# Side-chain replacements in a minibinder against 3-dehydroquinate dehydratase

The binder covers a surface of bacterial 3-dehydroquinate dehydratase made of an exposed β-strand and the helices and loops around it. All structures and outcomes here are computed rather than measured, with the effect of each replacement inferred from how a prediction rates the interface.

Target sequence: MTKKILIINGPNLEMLGKRDKSKYGDFSLDNLMTMLSDEASKLGCEVEFFQNNIEGEIINKINSLDDSYDGIIINPGGLTHTSVSLHDSLEIKQFPKIEVHISNIYSREEFRHKSIIVHACTSSVVGMGSSGYLYALRHIVSL

Starting binder, 71 residues: MNAEEAEEVAVQLYKSSPPKPGIRSELKIIPDGGEYVVIFTRIPDPDAEPLTVEEFAELVRQEIREAEAAQ

Here is the predicted structure of the unmutated complex.
């Protein structure tokens, strides 16, 4: 009944609030977690948060999920553009996966224009700051 | 993102993950306080016909115009 969603933030996302505010907003990881916990309460779903800079630890976390989980929302950071291994871990899980990007990665360097992760995900959400995560959460619980 | 950025993002998502036979791309552009959020979803659809990038770009511009009018 109650959906359980894992929210993953990949490399460098622990530095939210200390990065270029015109791209990422004035917003800490703790503020994001509070906002998403409040939204989850309103939606009647359960959220779990995981942040790590180490690709293998993110992969281990995803691989360890059992049938009690109903979806993943992931901002993979730079791994979006480089990690076939992350793509493969996401692809193994059958529940919905939504990739989220805080900034407009397509207005930046050419190497940021391709998402390897998108093919393992049901949806992609791109928007300013934390609102992308809110819309992703609302979307994934409706699936 | 502003409207110009939202269009660019939607088109680039389409280019990076073009539809395959049996899969169509669904786009939602949601206005939020004078900015826009782009949601791009891949949906199984056995009758799907792929659009060219330019055909998709025109749909994106139409969705943005509709979102702007709704604000």
């Amino acid at each position: 009944m109650t959906k359980k969603i894992l929210i993953i933030n990949g490399p460098n996302l622990e530095m939210l609030g200390k990065r270029d505010k015109s791209k990422y907003g004035d917003f800490s990881l703790d503020n994001l977690m509070t906002m998403l916990s409040d939204e989850a309460s309103k939606l009647g779903c359960e959220v779990e948060f995981f942040q790590n800079n180490i690709e293998g630890e993110i992969i281990n976390k995803i691989n360890s999920l059992d049938d009690s989980y109903d979806g993943i929302i992931i901002n993979p950071g730079g791994l979006t553009h480089t990690s076939v291994s992350l793509h493969d871990s996401l692809e193994i899980k059958q529940f919905p996966k939504i990739e989220v990007h805080i900034s407009n990665i397509y207005s930046r360097e050419e190497f940021r224009h391709k998402s390897i992760i998108v093919h393992a995900c049901t949806s992609s959400v791109v928007g300013m700051g934390s609102s992308g995560y809110l819309y992703a959460l609302r979307h994934i619980v409706s699936l | 993102m502003n409207a110009e950025e939202a269009e660019e993002v939607a088109v680039q998502l389409y280019k990076s993950s073009p539809p395959k036979p049996g899969i169509r791309s669904e786009l939602k552009i949601i206005p939020d306080g004078g900015e826009y959020v782009v949601i791009f979803t891949r949906i199984p659809d056995p009758d799907a016909e792929p659009l060219t990038v330019e055909e998709f770009a025109e749909l994106v511009r139409q969705e943005i115009r509709e979102a702007e009018a709704a604000q």

At the start, the binder's second strand pairs with the target strand, while its first helix lies against target Tyr106. Each step is compared with the running best, initially this design.

## Step 1: V37S

Binder Val37, in the second strand, rests against target Tyr135. The V37S variant's predicted grip on the target is far looser than before. No reliable bound arrangement emerges, probably because a small polar serine cannot replace valine's hydrophobic contact with the ring.

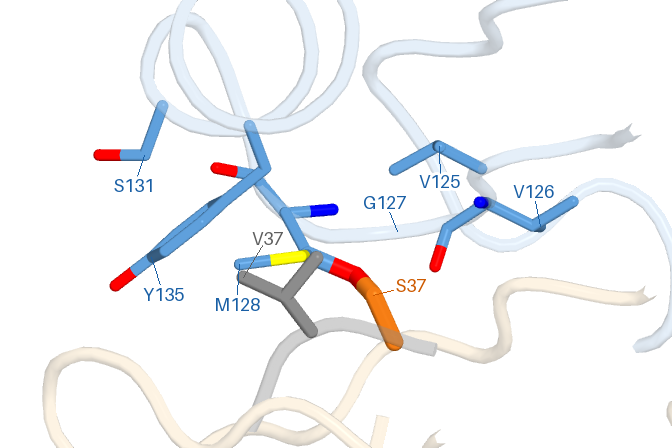
V37S near target Val125, Met128 and Tyr135, with the old side chain gray, the new one orange and target residues blue. Here and below, any dashes link polar atoms that lie close in one sampled model; the text follows the consensus of the predictions, so the two can differ.

## Step 2: M1E, V9Y and F40V

Binder Met1 touches target Met128, Val9 in the first helix meets target Tyr106 and Val126, and Phe40 pairs its backbone with target Ser124. It seems that these replacements, placed in the running best, are unfavorable to predicted binding. The binder's placement becomes uncertain. Crowding by Tyr9 is one possible cause, but the three effects cannot be separated.

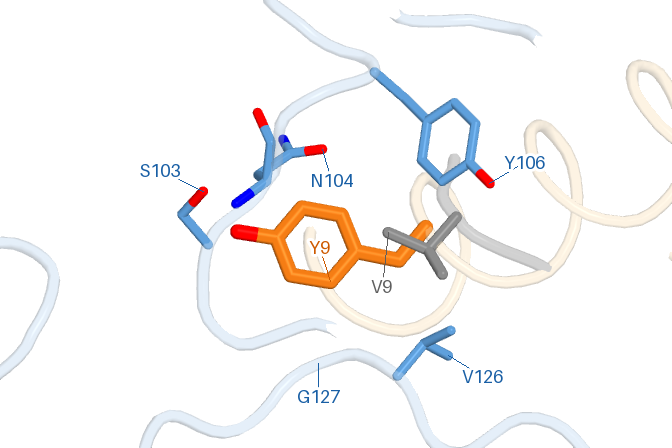
V9Y beside target Asn104, Tyr106 and Val126.

## Step 3: S16Q and R42L

Binder Ser16, in the first helix, makes a backbone hydrogen bond to target His119, and Arg42, in the second strand, pairs with target Thr122. Swapping in S16Q and R42L is expected to leave a weaker binder. The complex is too uncertain to show which replacement is responsible.

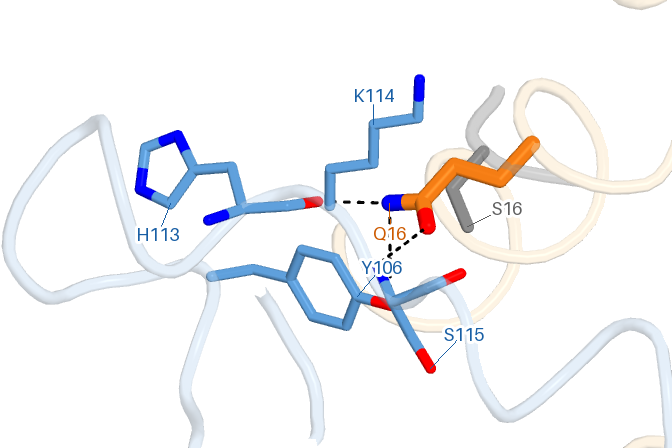
S16Q near target Tyr106, His113, Lys114 and Ser115.

## Step 4: R42E

Binder Arg42, the backbone partner of target Thr122, now changes alone. The R42E variant's modelled grip is looser than before, so the starting design stays the running best. No dependable docking results. Glutamate can make the same backbone bond, which suggests that its negatively charged side chain suits this spot poorly.

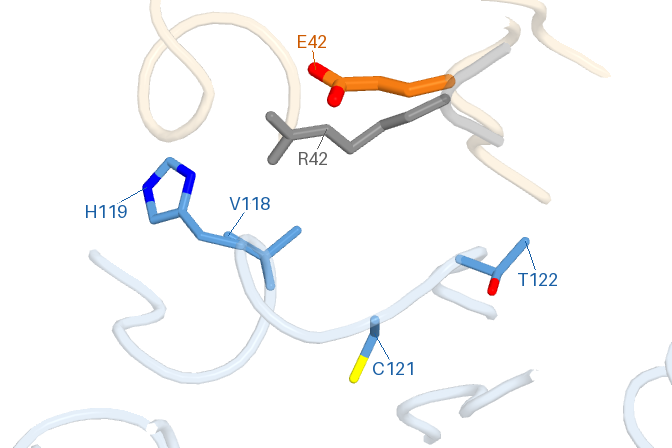
R42E laid onto the earlier design's pose, near target His119, Cys121 and Thr122.

## Step 5: S16Q and I39L

Binder Ser16 has its backbone bond to target His119, while Ile39, in the second strand, lies against target Val125 and His139. This pair appears strongly favorable to predicted binding and enters the running best.

Gln16 keeps the His119 bond, leans on target Lys114, and hydrogen-bonds to target Tyr106 and the backbones of His113 and Ser115. Leu39 retains only His139, and binder Asp32 gains a bond to target Ser131. Glutamine's longer reach and its amide, both donor and acceptor, plausibly help. Neither replacement is tested alone, however, and S16Q brings no net gain alongside R42L in step 3.

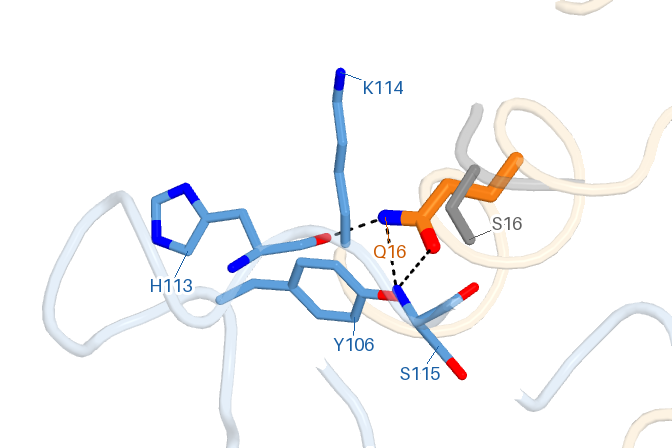
S16Q among target Tyr106, His113, Lys114 and Ser115.

## Step 6: V60A

Binder Val60 sits in the second helix, with no persistent target contact. Swapping in V60A is predicted to give a stronger binder, and it is carried forward. Ala60 makes no lasting contact either, so the interface does not explain the gain.

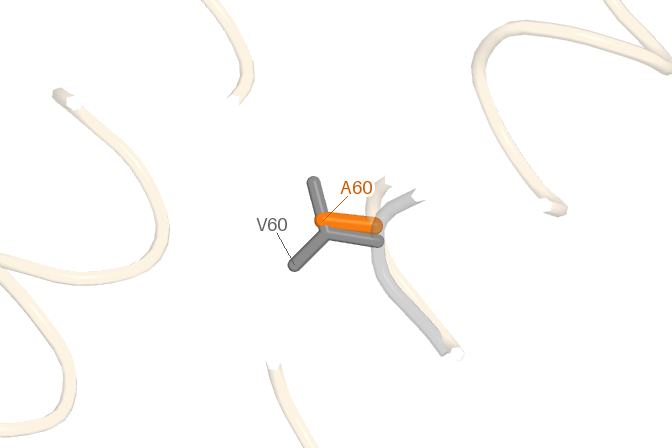
V60A, with no target residue close enough to be drawn.

## Step 7: M1Y

In the running best, binder Met1 lies against target Asn104 and Val126. The M1Y variant's computed grip is much looser, and methionine stays. Tyr1 keeps both neighbors, adds target Ser103, Gly127 and Met128, and hydrogen-bonds to the Ser103 backbone. These added contacts do not account for the loss, though the rigid ring may be harder to accommodate than flexible methionine.

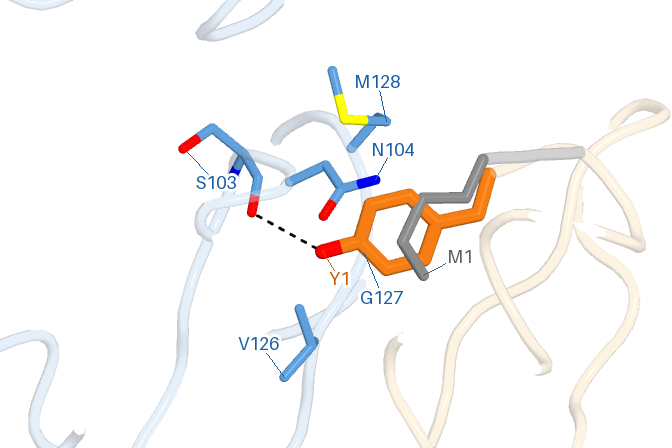
M1Y beside target Ser103, Asn104, Val126 and Met128.

## Step 8: R42H

Besides pairing with target Thr122, binder Arg42 now hydrogen-bonds to target Ser124 and the backbones of Cys121 and Thr122. R42H seems inconsequential for predicted binding and is not kept.

His42 preserves only the backbone pairing. Binder Ser17 gains contact with target Val118, while binder Gln16 loses its bond to target Tyr106. Arginine's extra bonds may be dispensable, or the new contact may offset their loss.

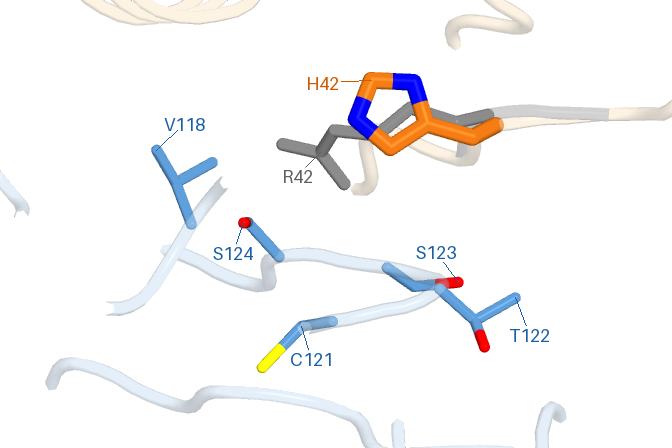
R42H near target Val118, Cys121, Thr122 and Ser124.

## Step 9: L39V

Binder Leu39 rests on target His139. Swapping in L39V is expected to leave a far weaker binder, so leucine remains. Val39 touches target Val125 instead, binder Met1 loses target Asn104, and binder Gln16 loses its bond to target Tyr106. Valine is probably too short to reach His139, and the binder may shift as a result.

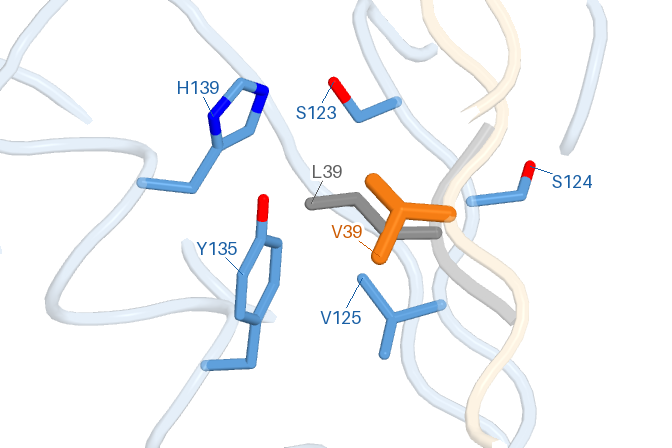
L39V near target Val125, Tyr135 and His139.

## Step 10: L13A, Q16M and R42I

Binder Leu13, in the first helix, touches target Ser124, Gln16 bonds to target Tyr106, His113 and Ser115, and Arg42 bonds around target Thr122. This variant's predicted grip is far looser than that of the running best. It finds no well-defined position, perhaps because alanine reduces packing while methionine and isoleucine remove side-chain hydrogen bonds.

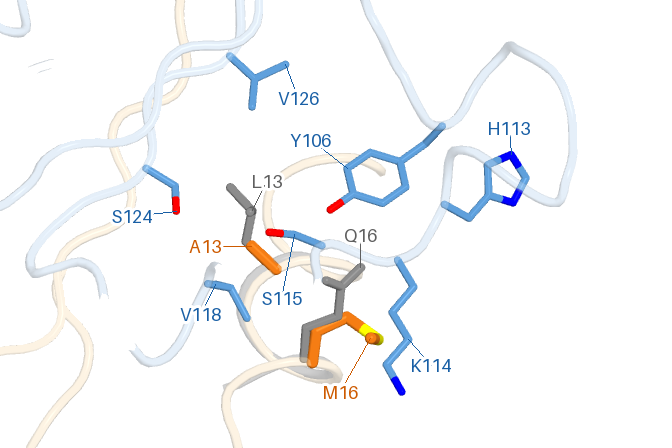
Q16M and L13A laid onto the earlier design's pose, near target Tyr106, His113, Ser115 and Ser124.

## Step 11: V38I

Binder Val38, in the second strand, pairs its backbone with target Val126. V38I appears to make little difference to modelled binding and is not adopted. Ile38 makes the same bond, as might be expected of another β-branched residue suited to strands.

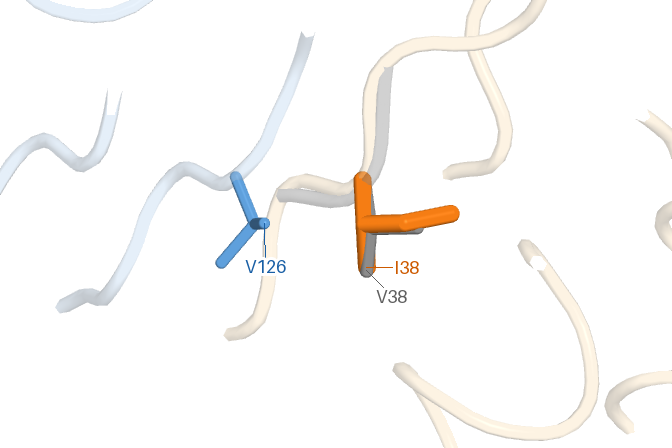
V38I beside target Val126.

## Step 12: D32I and L39F

Binder Asp32, in the first strand, hydrogen-bonds to target Ser131 and Tyr135, and Leu39 touches target His139. Swapping in both replacements is predicted to weaken the binder, and neither is kept.

Ile32 touches Tyr135 without the hydrogen bonds, and Phe39 spreads over target Ser123, Val125 and His139. Binder Val37 loses Tyr135, and binder Thr41 loses its bond to His139. The bulky ring may displace its neighbors, although the lost aspartate bonds could also matter.

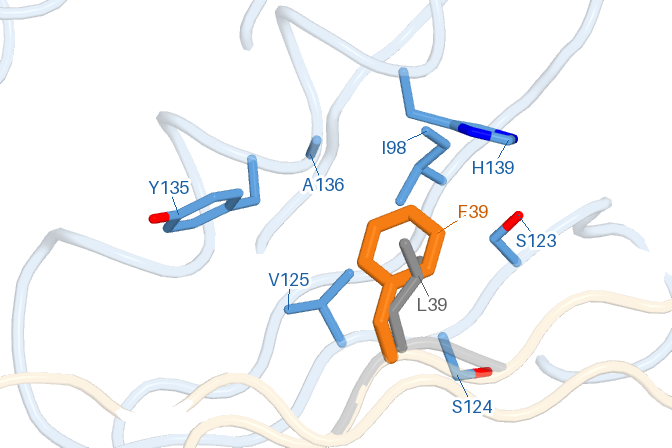
L39F among target Ser123, Val125, Tyr135 and His139.

## Step 13: P31I, V37L and L39I

Binder Pro31, in the first strand, only grazes target Tyr135, Val37 rests on that ring, and Leu39 meets target His139. The variant's computed grip is tighter than before, and it becomes the running best.

Leu37 spans target Val125, Met128 and Tyr135, Ile39 reaches both Val125 and His139, and Ile31 brushes Met128. Binder Ile30 and Asp32 also gain Met128, with Asp32 giving up its Ser131 bond and Tyr135 packing. Fuller coverage of this hydrophobic patch is a likely reason, though no single replacement can be credited.

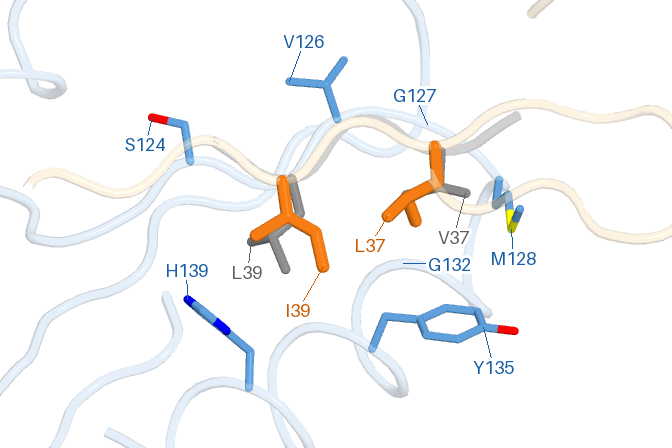
V37L and L39I near target Met128, Tyr135 and His139.

## Step 14: Q16F, Y36E and R42S

Binder Gln16 bonds to target Tyr106, His113 and Ser115, Tyr36 skims target Val126 through Met128, and Arg42 bonds to target Cys121 and Thr122. Together, the replacements seem strongly unfavorable to predicted binding and are dropped. The binder cannot be placed reliably. Phenylalanine's inability to make glutamine's side-chain bonds may contribute.

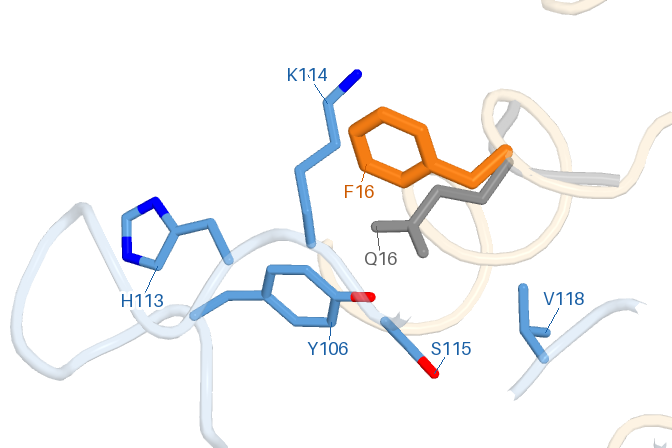
Q16F laid onto the earlier design's pose, near target Tyr106, His113 and Ser115.

## Step 15: E5D, L13K and Q16A

Along the binder's first helix, Glu5 hydrogen-bonds to target Asn104, Leu13 touches target Ser124, and Gln16 holds its network around target Ser115. Swapping in all three is expected to leave a much weaker binder, and none is retained. The docking is unresolved. The shorter side chains may miss their partners, and lysine may bring charge into a packed site.

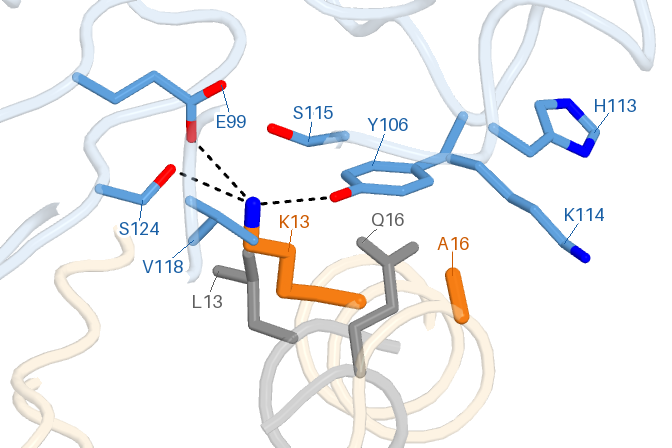
L13K and Q16A near target Glu99, Tyr106, Ser115 and Ser124.

## Step 16: L37A and R42E

Binder Leu37 covers target Val125, Met128 and Tyr135, while Arg42 bonds to target Cys121 and Thr122. This variant's modelled grip is far looser, so the running best stands. Ala37 reaches only Met128, Glu42 keeps only the Thr122 pairing, and binder Gln16 loses its bond to target Tyr106. Steps 1 and 4 suggest that both replacements contribute.

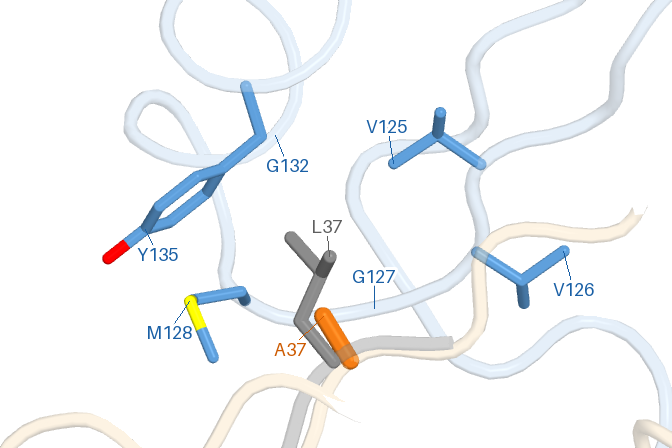
L37A near target Val125, Met128 and Tyr135.

## Step 17: I31Y, F40W and T41M

Binder Ile31 brushes target Met128, Phe40 pairs with target Ser124, and Thr41 hydrogen-bonds to target Ser123 and His139. Placed in the running best, this set appears highly unfavorable to computed binding and is not carried forward.

Tyr31 remains marginal, and Trp40 keeps the pairing while adding target Val118. Met41 touches His139 without either hydrogen bond, and binder Asp32 loses Met128. Removing threonine's hydroxyl is a plausible cause, but it is not isolated.

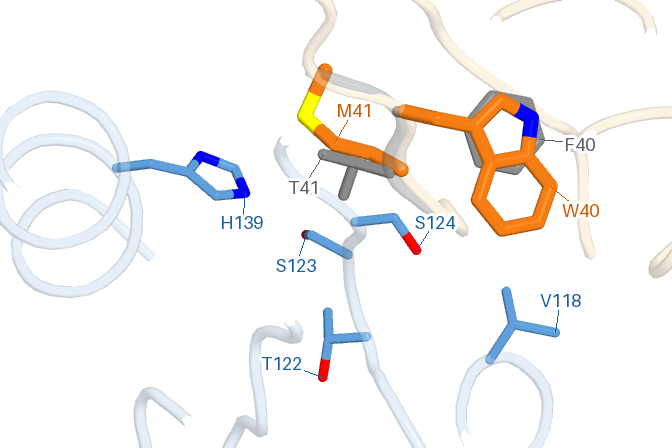
T41M and F40W near target Val118, Ser123, Ser124 and His139.

## The overall best design

The design from step 13 ranks highest, with predicted binding far better than at the start. It carries S16Q, P31I, V37L and V60A, with position 39 back at isoleucine.

Final sequence: MNAEEAEEVAVQLYKQSPPKPGIRSELKIIIDGGEYLVIFTRIPDPDAEPLTVEEFAELARQEIREAEAAQ

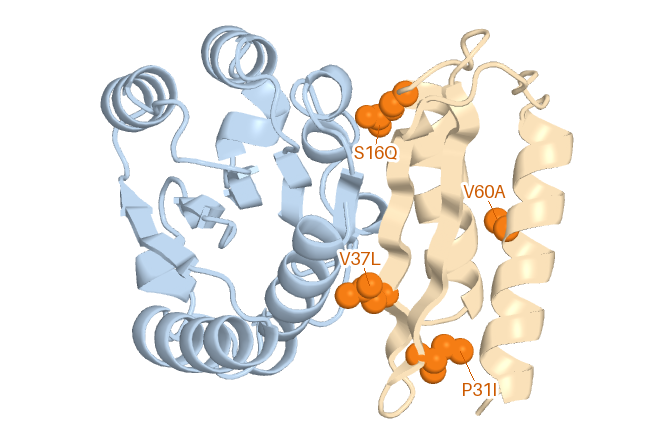
The final complex, with the target pale blue, the binder pale orange and side chains that differ from the start as orange spheres.

## What this target wants from a binder

The predictions favor a binder strand whose positions 38, 40 and 42 pair with the backbones of target Val126, Ser124 and Thr122. Beside this pairing, they favor medium-sized hydrophobic side chains over target Val125, Met128, Tyr135 and His139: leucine at binder position 37, and isoleucine or leucine at 39. On the helix side, binder Val9, Gln12 and Leu13 cover target Tyr106, Val126 and Ser124.

The preferred polar contacts come from binder Gln16, reaching target Tyr106, His113 and Ser115, and binder Thr41, bridging target Ser123 and His139, although the evidence for both comes from combined replacements. Arginine or histidine serves at binder position 42, and alanine is favored at 60 for reasons the contacts do not reveal.

In the binder, the predictions argue against serine at 37, valine at 39, glutamate at 42 and tyrosine at 1. Less certainly, they also disfavor alanine at 37, phenylalanine at 39, and nonpolar side chains at 16, 41 or 42.